# Designing a nanobody against a Lactarius akahatsu DRBM protein

The target is a DRBM domain-containing protein from Lactarius akahatsu.

Target sequence: MSCPVDPVRDLNNYLQGHSRGNLTTLLSWETTQQGPPHQVMHYATAKFQGQGIGYGNGLSKGMAKAMATAEALQYLRQMYPN

Starting nanobody, numbered sequentially along the chain: QVQLQESGGGLVQAGGSLRLSCAASGNVFSISYMGWYRQAPGKERELVASILPAGRTYYADSVKGRFTISRDNAKNTVYLQMNSLKPEDTAVYYCAALRLVRYSPGRVRASDIDYWGQGTQVTVSS

The two are predicted to dock like this:
Amino acid sequence: MSCPVDPVRDLNNYLQGHSRGNLTTLLSWETTQQGPPHQVMHYATAKFQGQGIGYGNGLSKGMAKAMATAEALQYLRQMYPN
Amino acid sequence: QVQLQESGGGLVQAGGSLRLSCAASGNVFSISYMGWYRQAPGKERELVASILPAGRTYYADSVKGRFTISRDNAKNTVYLQMNSLKPEDTAVYYCAALRLVRYSPGRVRASDIDYWGQGTQVTVSS
């Protein structure tokens, strides 16, 4: 049973499906936030080998991370097409 | 530890086109954001266009529809295609690179940039 939206799982499945599961150990996420307490915006960066390859923002940490992960997957599909 | 090498500037008539190139060398795996900034005499250096590794782009309002930024990750090179040039586009154009965007990729100020190229002059005559 899969969740409706899970960009981190989708990225991991992509890497495993292309015999690149060991690349998952090179992924990391960094989150920050900005703004007054009632208008906080969350930011997330998906990093690969220390390079920021996906960026996201949103009204929650989860939204920001999901957006960053989706963009990171787009980058990895370009660099590892098989 | 990252060097940026620019090319493609020059003199062109209004309505003409130029293509700028910027090749990055050195520790290129450390950079993610690349972009073009410009500085006209007596003005602050301003963002023209920027691009992320996955290909997402940002443009200043004054150049939308006329300029196109692109990136070749295999060559660590960014390009700026400038069409329909106006005298107001006259400036020194700088290639810029940043290791990590902290907040919004569309709001990276000149003061946030880690590496600059030497600049290339673009002059648009009427």
């Amino acid at each position: 049973m899969s969740c409706p939206v899970d960009p981190v799982r989708d990225l991991n499945n992509y890497l495993q499906g292309h015999s690149r599961g060991n690349l998952t150990t090179l992924l990391s996420w960094e989150t920050t936030q900005q703004g007054p307490p009632h208008q906080v915006m969350h930011y997330a960066t998906a990093k690969f080998q220390g390079q920021g390859i996906g960026y996201g923002n949103g009204l929650s940490k989860g939204m920001a991370k999901a957006m960053a992960t989706a963009e990171a997957l787009q980058y990895l599909r370009q660099m590892y097409p098989n | 530890q990252v060097q940026l090498q620019e090319s493609g500037g020059g003199l062109v008539q209004a309505g003409g086109s130029l293509r700028l190139s910027c090749a990055a060398s050195g520790n290129v795996f450390s950079i993610s954001y690349m972009g073009w900034y410009r500085q006209a005499p007596g003005k602050e250096r301003e963002l023209v266009a920027s691009i992320l590794p996955a290909g997402r782009t940002y443009y200043a309002d004054s150049v939308k529809g006329r300029f196109t930024i692109s990136r070749d990750n295999a060559k660590n090179t960014v390009y700026l295609q400038m069409n329909s040039l106006k005298p107001e586009d006259t400036a020194v154009y700088y290639c810029a690179a940043l290791r990590l965007v902290r907040y919004s990729p569309g709001r990276v100020r000149a003061s946030d940039i880690d590496y600059w190229g030497q600049g290339t002059q673009v002059t648009v005559s009427s």

Every structure and binding outcome here is a computed prediction, and none has been measured.

1. S104R, in CDR3, is computed to be strongly unfavorable against the starting nanobody, which remains the reference, or best design so far. The binder's Ser104 only grazes target Tyr43, and with arginine there is no reliable binding pose. The long, charged side chain may not fit here.

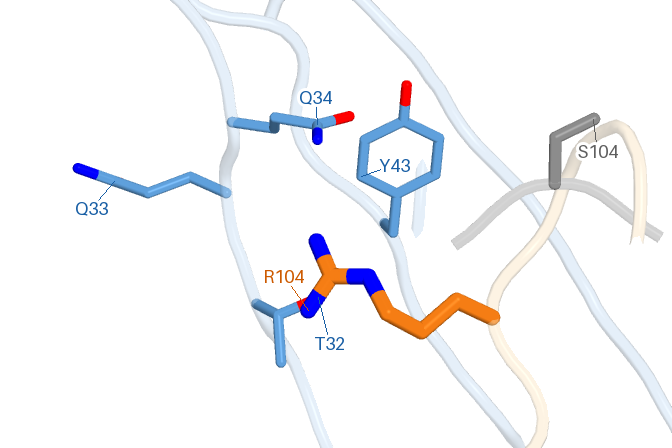
S104R is overlaid on the reference pose near target Gln34 and Tyr43, with the old side chain gray, the new one orange and target residues blue. In every panel, a dashed line is a polar contact in that particular model; some don't hold up in repeat predictions, and the text doesn't count them.

2. S32I, in CDR1, is computed to be highly unfavorable. The binder's Ser32 rests against target Gly52 and hydrogen-bonds to target Tyr55. Isoleucine removes the hydroxyl and adds branched bulk, either of which could explain why no convincing complex emerges.

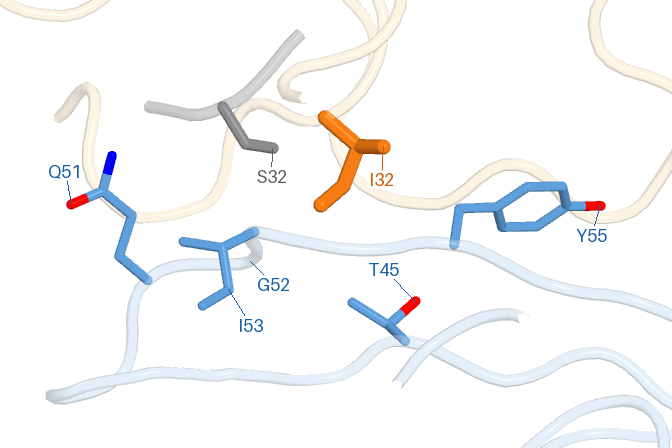
S32I is shown with target Gln51, Gly52 and Tyr55.

3. Together, A54D and R107F are computed to be strongly unfavorable. In CDR2, Ala54 nestles against Glu71 and Tyr75 on a target helix, its backbone hydrogen-bonding to that helix's Gln74 and Gln78. Binder Arg107 hardly reaches the target. Aspartate might be repelled by Glu71, but the variant has no dependable pose and either substitution could be responsible.

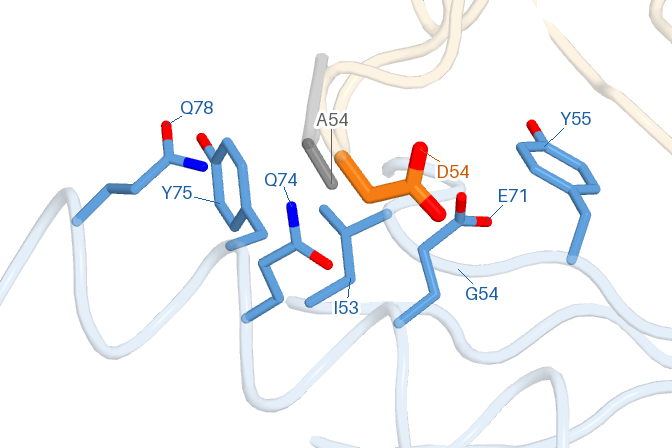
A54D is overlaid on the reference pose beside target Glu71, Gln74, Tyr75 and Gln78.

4. S32A with Y103R is computed to be very unfavorable, leaving the binder's placement uncertain. Alanine cannot make serine's hydrogen bond to target Tyr55, while arginine replaces a ring lying against target Gln34 and Tyr43. Both losses may matter.

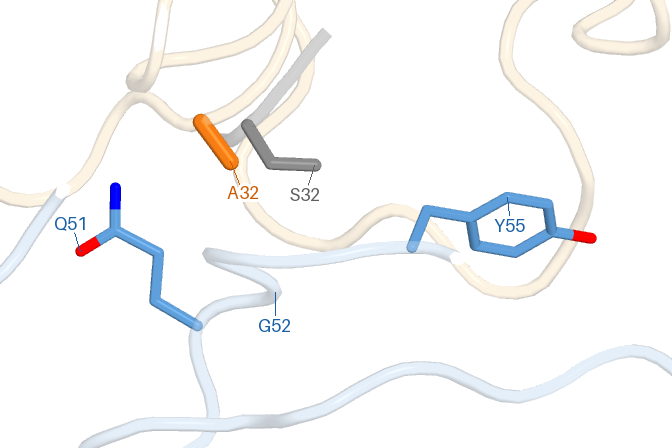
S32A appears beside target Gln51, Gly52 and Tyr55.

5. L100E is computed to be favorable, and this variant becomes the reference. The CDR3 leucine lay against Thr45 and Lys47 on a target strand, whereas glutamate forms a salt bridge with that lysine. Pairing with its positive charge appears to be worth more than the nonpolar contact.

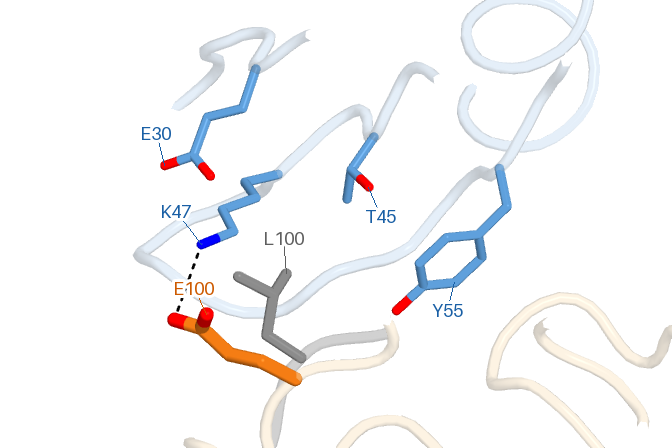
L100E is shown with target Glu30, Thr45 and Lys47.

6. For R56Y, the computed effect is sharply unfavorable. Arg56 in CDR2 hydrogen-bonds to the backbone of target Tyr55 and forms a salt bridge with target Glu71. Neutral tyrosine cannot do both jobs, which probably explains the lack of a credible pose.

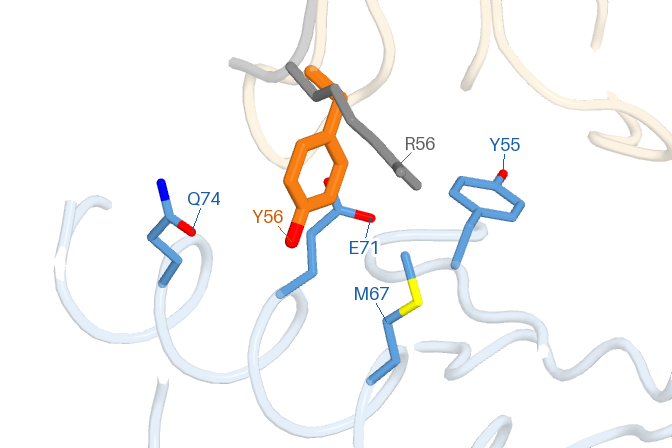
R56Y is overlaid on the reference pose near target Tyr55 and Glu71.

7. The pair S30Y and Y103L is computed to be favorable, and both are carried forward. Binder Ser30 had no lasting contact, but tyrosine reaches Gly50 in a target loop. Leucine at 103 keeps the old ring's contacts with target Gln34 and Tyr43. The added CDR1 packing may help, though this variant cannot apportion the gain.

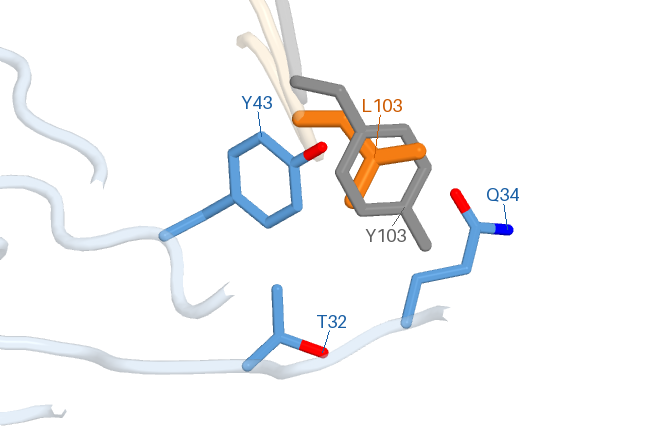
Y103L is shown with target Thr32, Gln34 and Tyr43.

8. V101I plus R107D is computed to be strongly unfavorable. Isoleucine meets target Tyr55 as valine did, and position 107 makes no steady contact in either form. Elsewhere, binder Ser32 shifts its packing from target Gly52 to Tyr55, and binder Phe29 gains target Gln51. The binder's Leu103 and Pro105 lose target Gln34 and Tyr55, respectively. Extra bulk or the reversed charge may be unsettling CDR3.

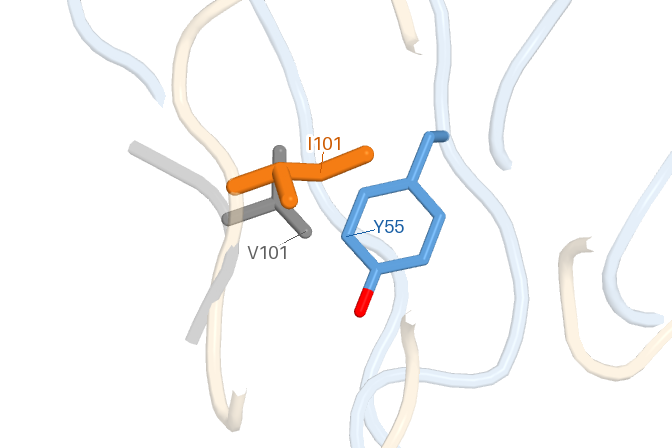
V101I appears beside target Tyr55.

9. Combining E100D and L103Y is computed to be unfavorable. The binder's Glu100 bridges to target Lys47 despite the like charge of target Glu30 nearby, while the shorter aspartate only brushes the lysine. Tyrosine at 103 keeps the same partners as leucine, so lost reach at 100 is a plausible cause, though not an isolated one.

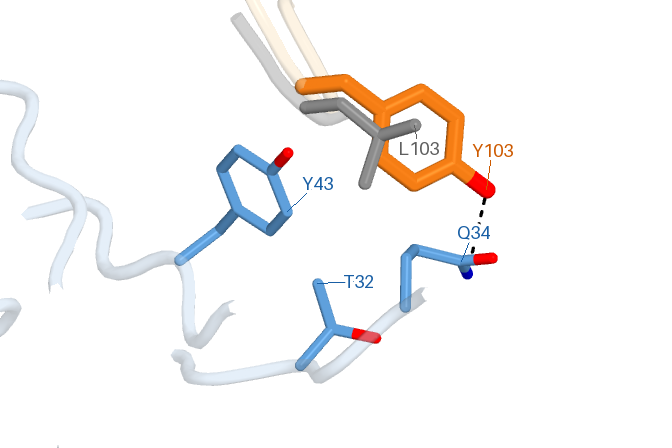
L103Y is shown with target Thr32, Gln34 and Tyr43.

10. Y30D with P53K is computed to be highly unfavorable and yields no trustworthy pose. In the reference, binder Tyr30 covers target Gly50, and binder Pro53 sits against target Ile53 and Tyr75. Charged side chains probably suit these largely nonpolar contacts poorly.

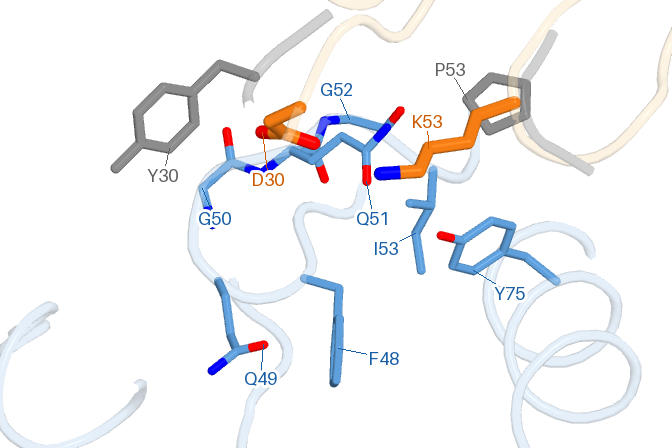
Y30D and P53K are overlaid on the reference pose near target Gly50, Ile53 and Tyr75.

11. The variant carrying Y30F and I31E is computed to be very unfavorable. The binder's ring at 30 leaves target Gly50 for Tyr75, and its backbone hydrogen-bonds to target Gln51. Binder residue 31 loses its own backbone bond to Gln51. This suggests that CDR1 has been repositioned, by either substitution or both.

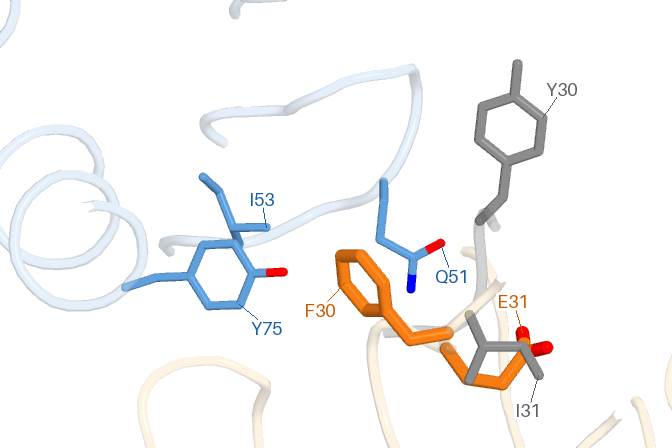
Y30F and I31E are shown near target Gln51, Ile53 and Tyr75, with the old binder overlaid on the new pose.

12. T57S and R99E together are computed to be favorable, and both join the reference. Binder position 57 has no stable target contact before or after, and Glu99 merely skims target Tyr55, where arginine had no steady partner. The contacts do not explain the gain.

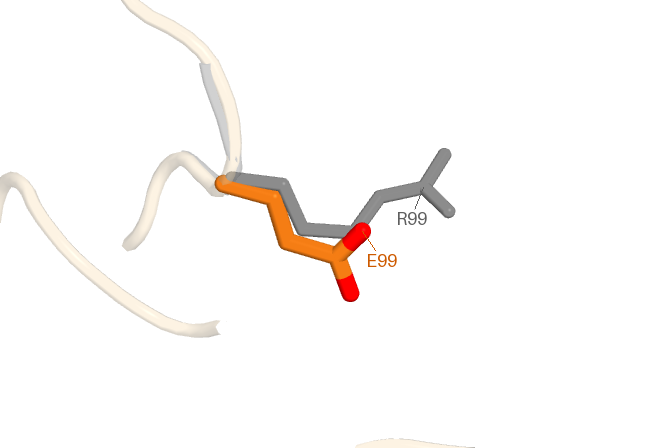
R99E is shown with no target residue close enough to draw.

13. L52N with P53V is computed to be strongly unfavorable, with no reliable placement on the target. Binder Leu52 normally leans on target Tyr55, and binder Pro53 on target Ile53 and Tyr75. Asparagine brings polarity to a hydrophobic contact, while losing proline may loosen the CDR2 turn.

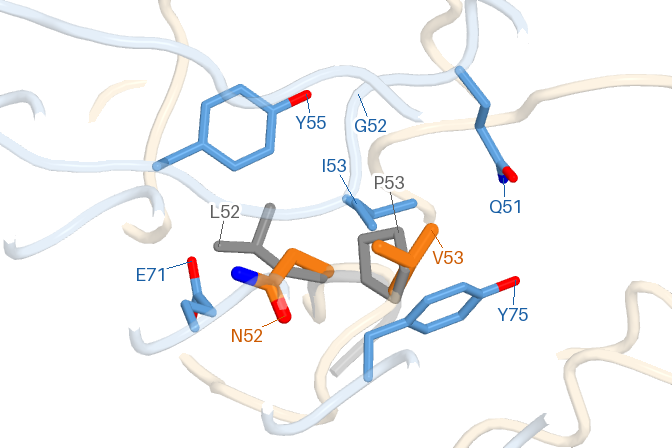
L52N and P53V are overlaid on the reference pose near target Ile53, Tyr55 and Tyr75.

14. L52V alone is computed to be sharply unfavorable, and no convincing complex results. Valine is hydrophobic like leucine, but it is shorter and branches nearer the backbone. The contact with target Tyr55 therefore seems to depend on reach and shape.

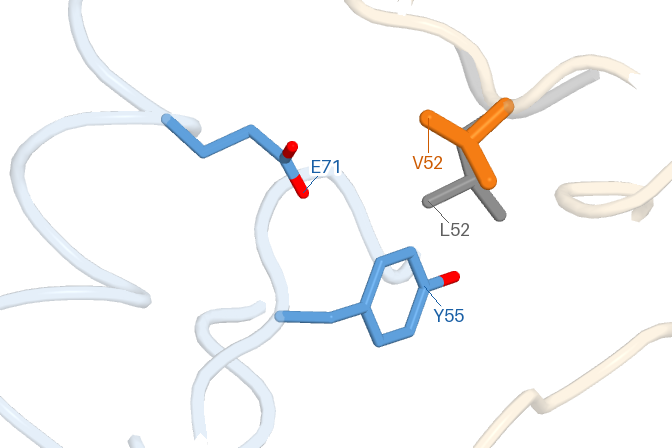
L52V appears beside target Tyr55 and Glu71.

15. For S32G plus P53L, the computed outcome is very unfavorable. Glycine gives up serine's hydrogen bonds to target Tyr55 and the Gly52 backbone, while leucine retains proline's partners. The pose shifts, so binder Tyr30 moves from target Gly50 to Gln51, and binder Glu100 picks up target Gln51 and Gly52. The binder's Ile31 and Leu52 lose their holds on target Gln51 and Tyr55, respectively. Serine may help align the interface, although P53L could contribute to the shift.

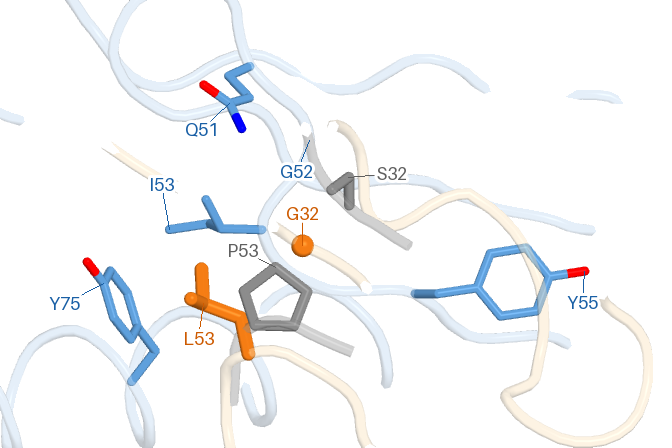
S32G and P53L are shown with target Gly52, Ile53, Tyr55 and Tyr75.

16. R56H with P105I is computed to be highly unfavorable, leaving no dependable pose. Histidine is shorter than arginine and mostly neutral, so it is unlikely to preserve the salt bridge to target Glu71. Isoleucine also replaces a rigid CDR3 proline that rests on target Tyr55.

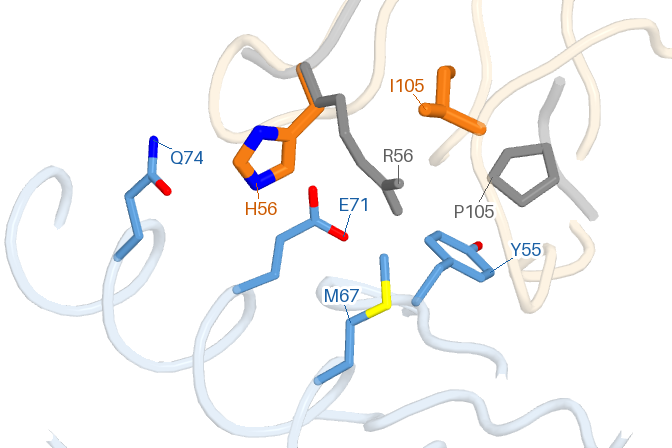
R56H and P105I are overlaid on the reference pose near target Tyr55 and Glu71.

17. L103N is computed to be about neutral, so the reference keeps leucine. Asparagine stays against target Tyr43 and trades packing on target Gln34 for a hydrogen bond to target Thr32, which also bonds to the backbone of binder Arg102. The polar gains seem to offset the lost packing.

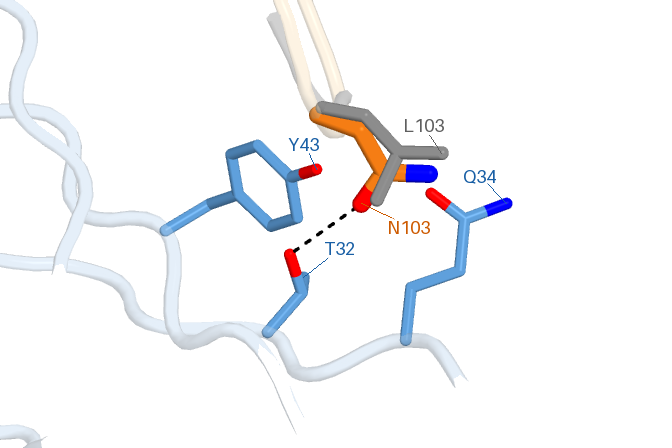
L103N is shown with target Thr32, Gln34 and Tyr43.

18. Pairing F29Y with S104R is computed to be strongly unfavorable. Binder Phe29 touches target Gln49 in the reference, and binder Ser104 grazes target Tyr43, but the variant cannot be placed with confidence. S104R had that effect alone, so little can be inferred about the added hydroxyl at 29.

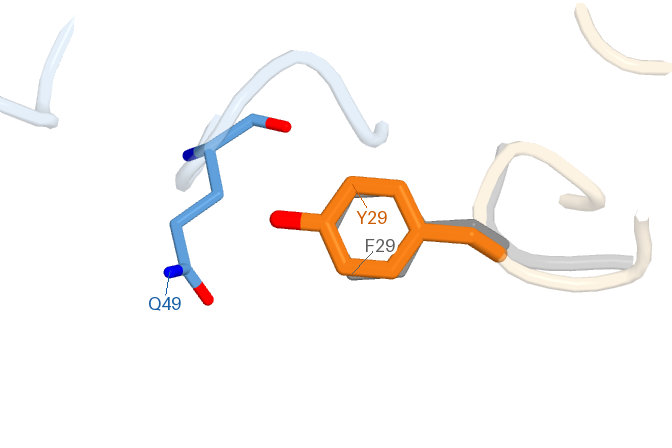
F29Y is overlaid on the reference pose beside target Gln49.

19. L52V with P53D is computed to be very unfavorable and gives no credible complex. Shortening the leucine that meets target Tyr55 was already damaging alone. Placing a charge against target Ile53 and Tyr75 may add to the cost.

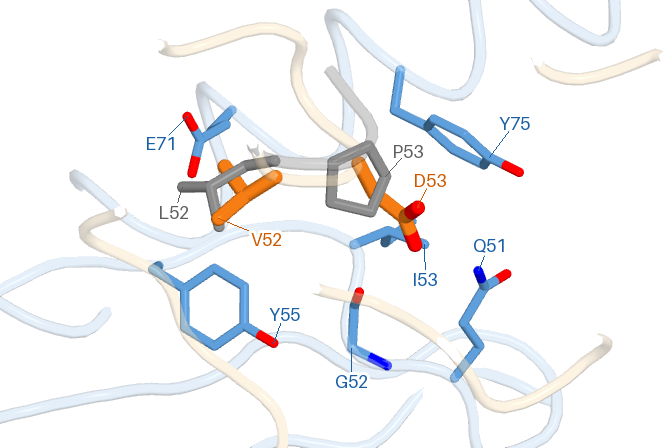
L52V and P53D are overlaid on the reference pose near target Ile53, Tyr55 and Tyr75.

The best design overall is variant 12, which carries S30Y, T57S, R99E, L100E and Y103L. It is computed to be far more favorable than the start, with a confidently predicted interface.

Final sequence: QVQLQESGGGLVQAGGSLRLSCAASGNVFYISYMGWYRQAPGKERELVASILPAGRSYYADSVKGRFTISRDNAKNTVYLQMNSLKPEDTAVYYCAALEEVRLSPGRVRASDIDYWGQGTQVTVSS

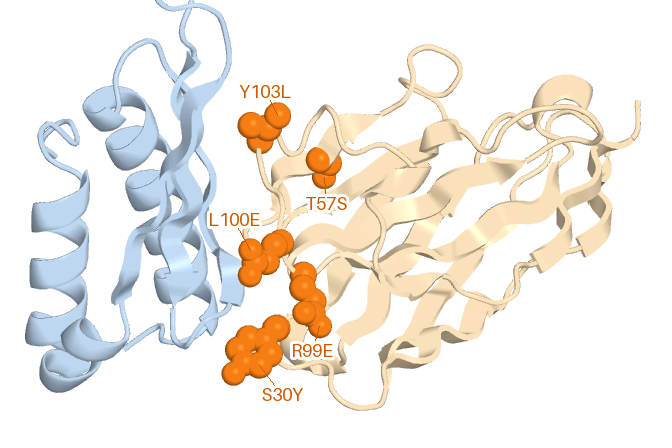
The final complex is shown with the target pale blue, the binder pale orange and the side chains that differ from the start as orange spheres.

The predictions favor a binder that surrounds target Tyr55, with a hydrogen bond from Ser32 and nonpolar packing from Leu52, Val101 and Pro105. Along the target helix, they favor keeping the binder's compact Pro53 and Ala54, with Arg56 supplying a long, positive partner for target Glu71. At binder position 100 they prefer an acid long enough to reach target Lys47, the only gain traced to a single substitution.

The favored CDR1 lays Tyr30 against target Gly50 and preserves the backbone bond from Ile31 to target Gln51. Binder position 103 is more forgiving, accepting leucine or asparagine against target Tyr43. The clearest things to avoid in the binder are isoleucine at 32, valine at 52, tyrosine at 56 and arginine at 104. Charges at 30, 31, 53 and 54 also look unfavorable, though that evidence comes only from paired substitutions.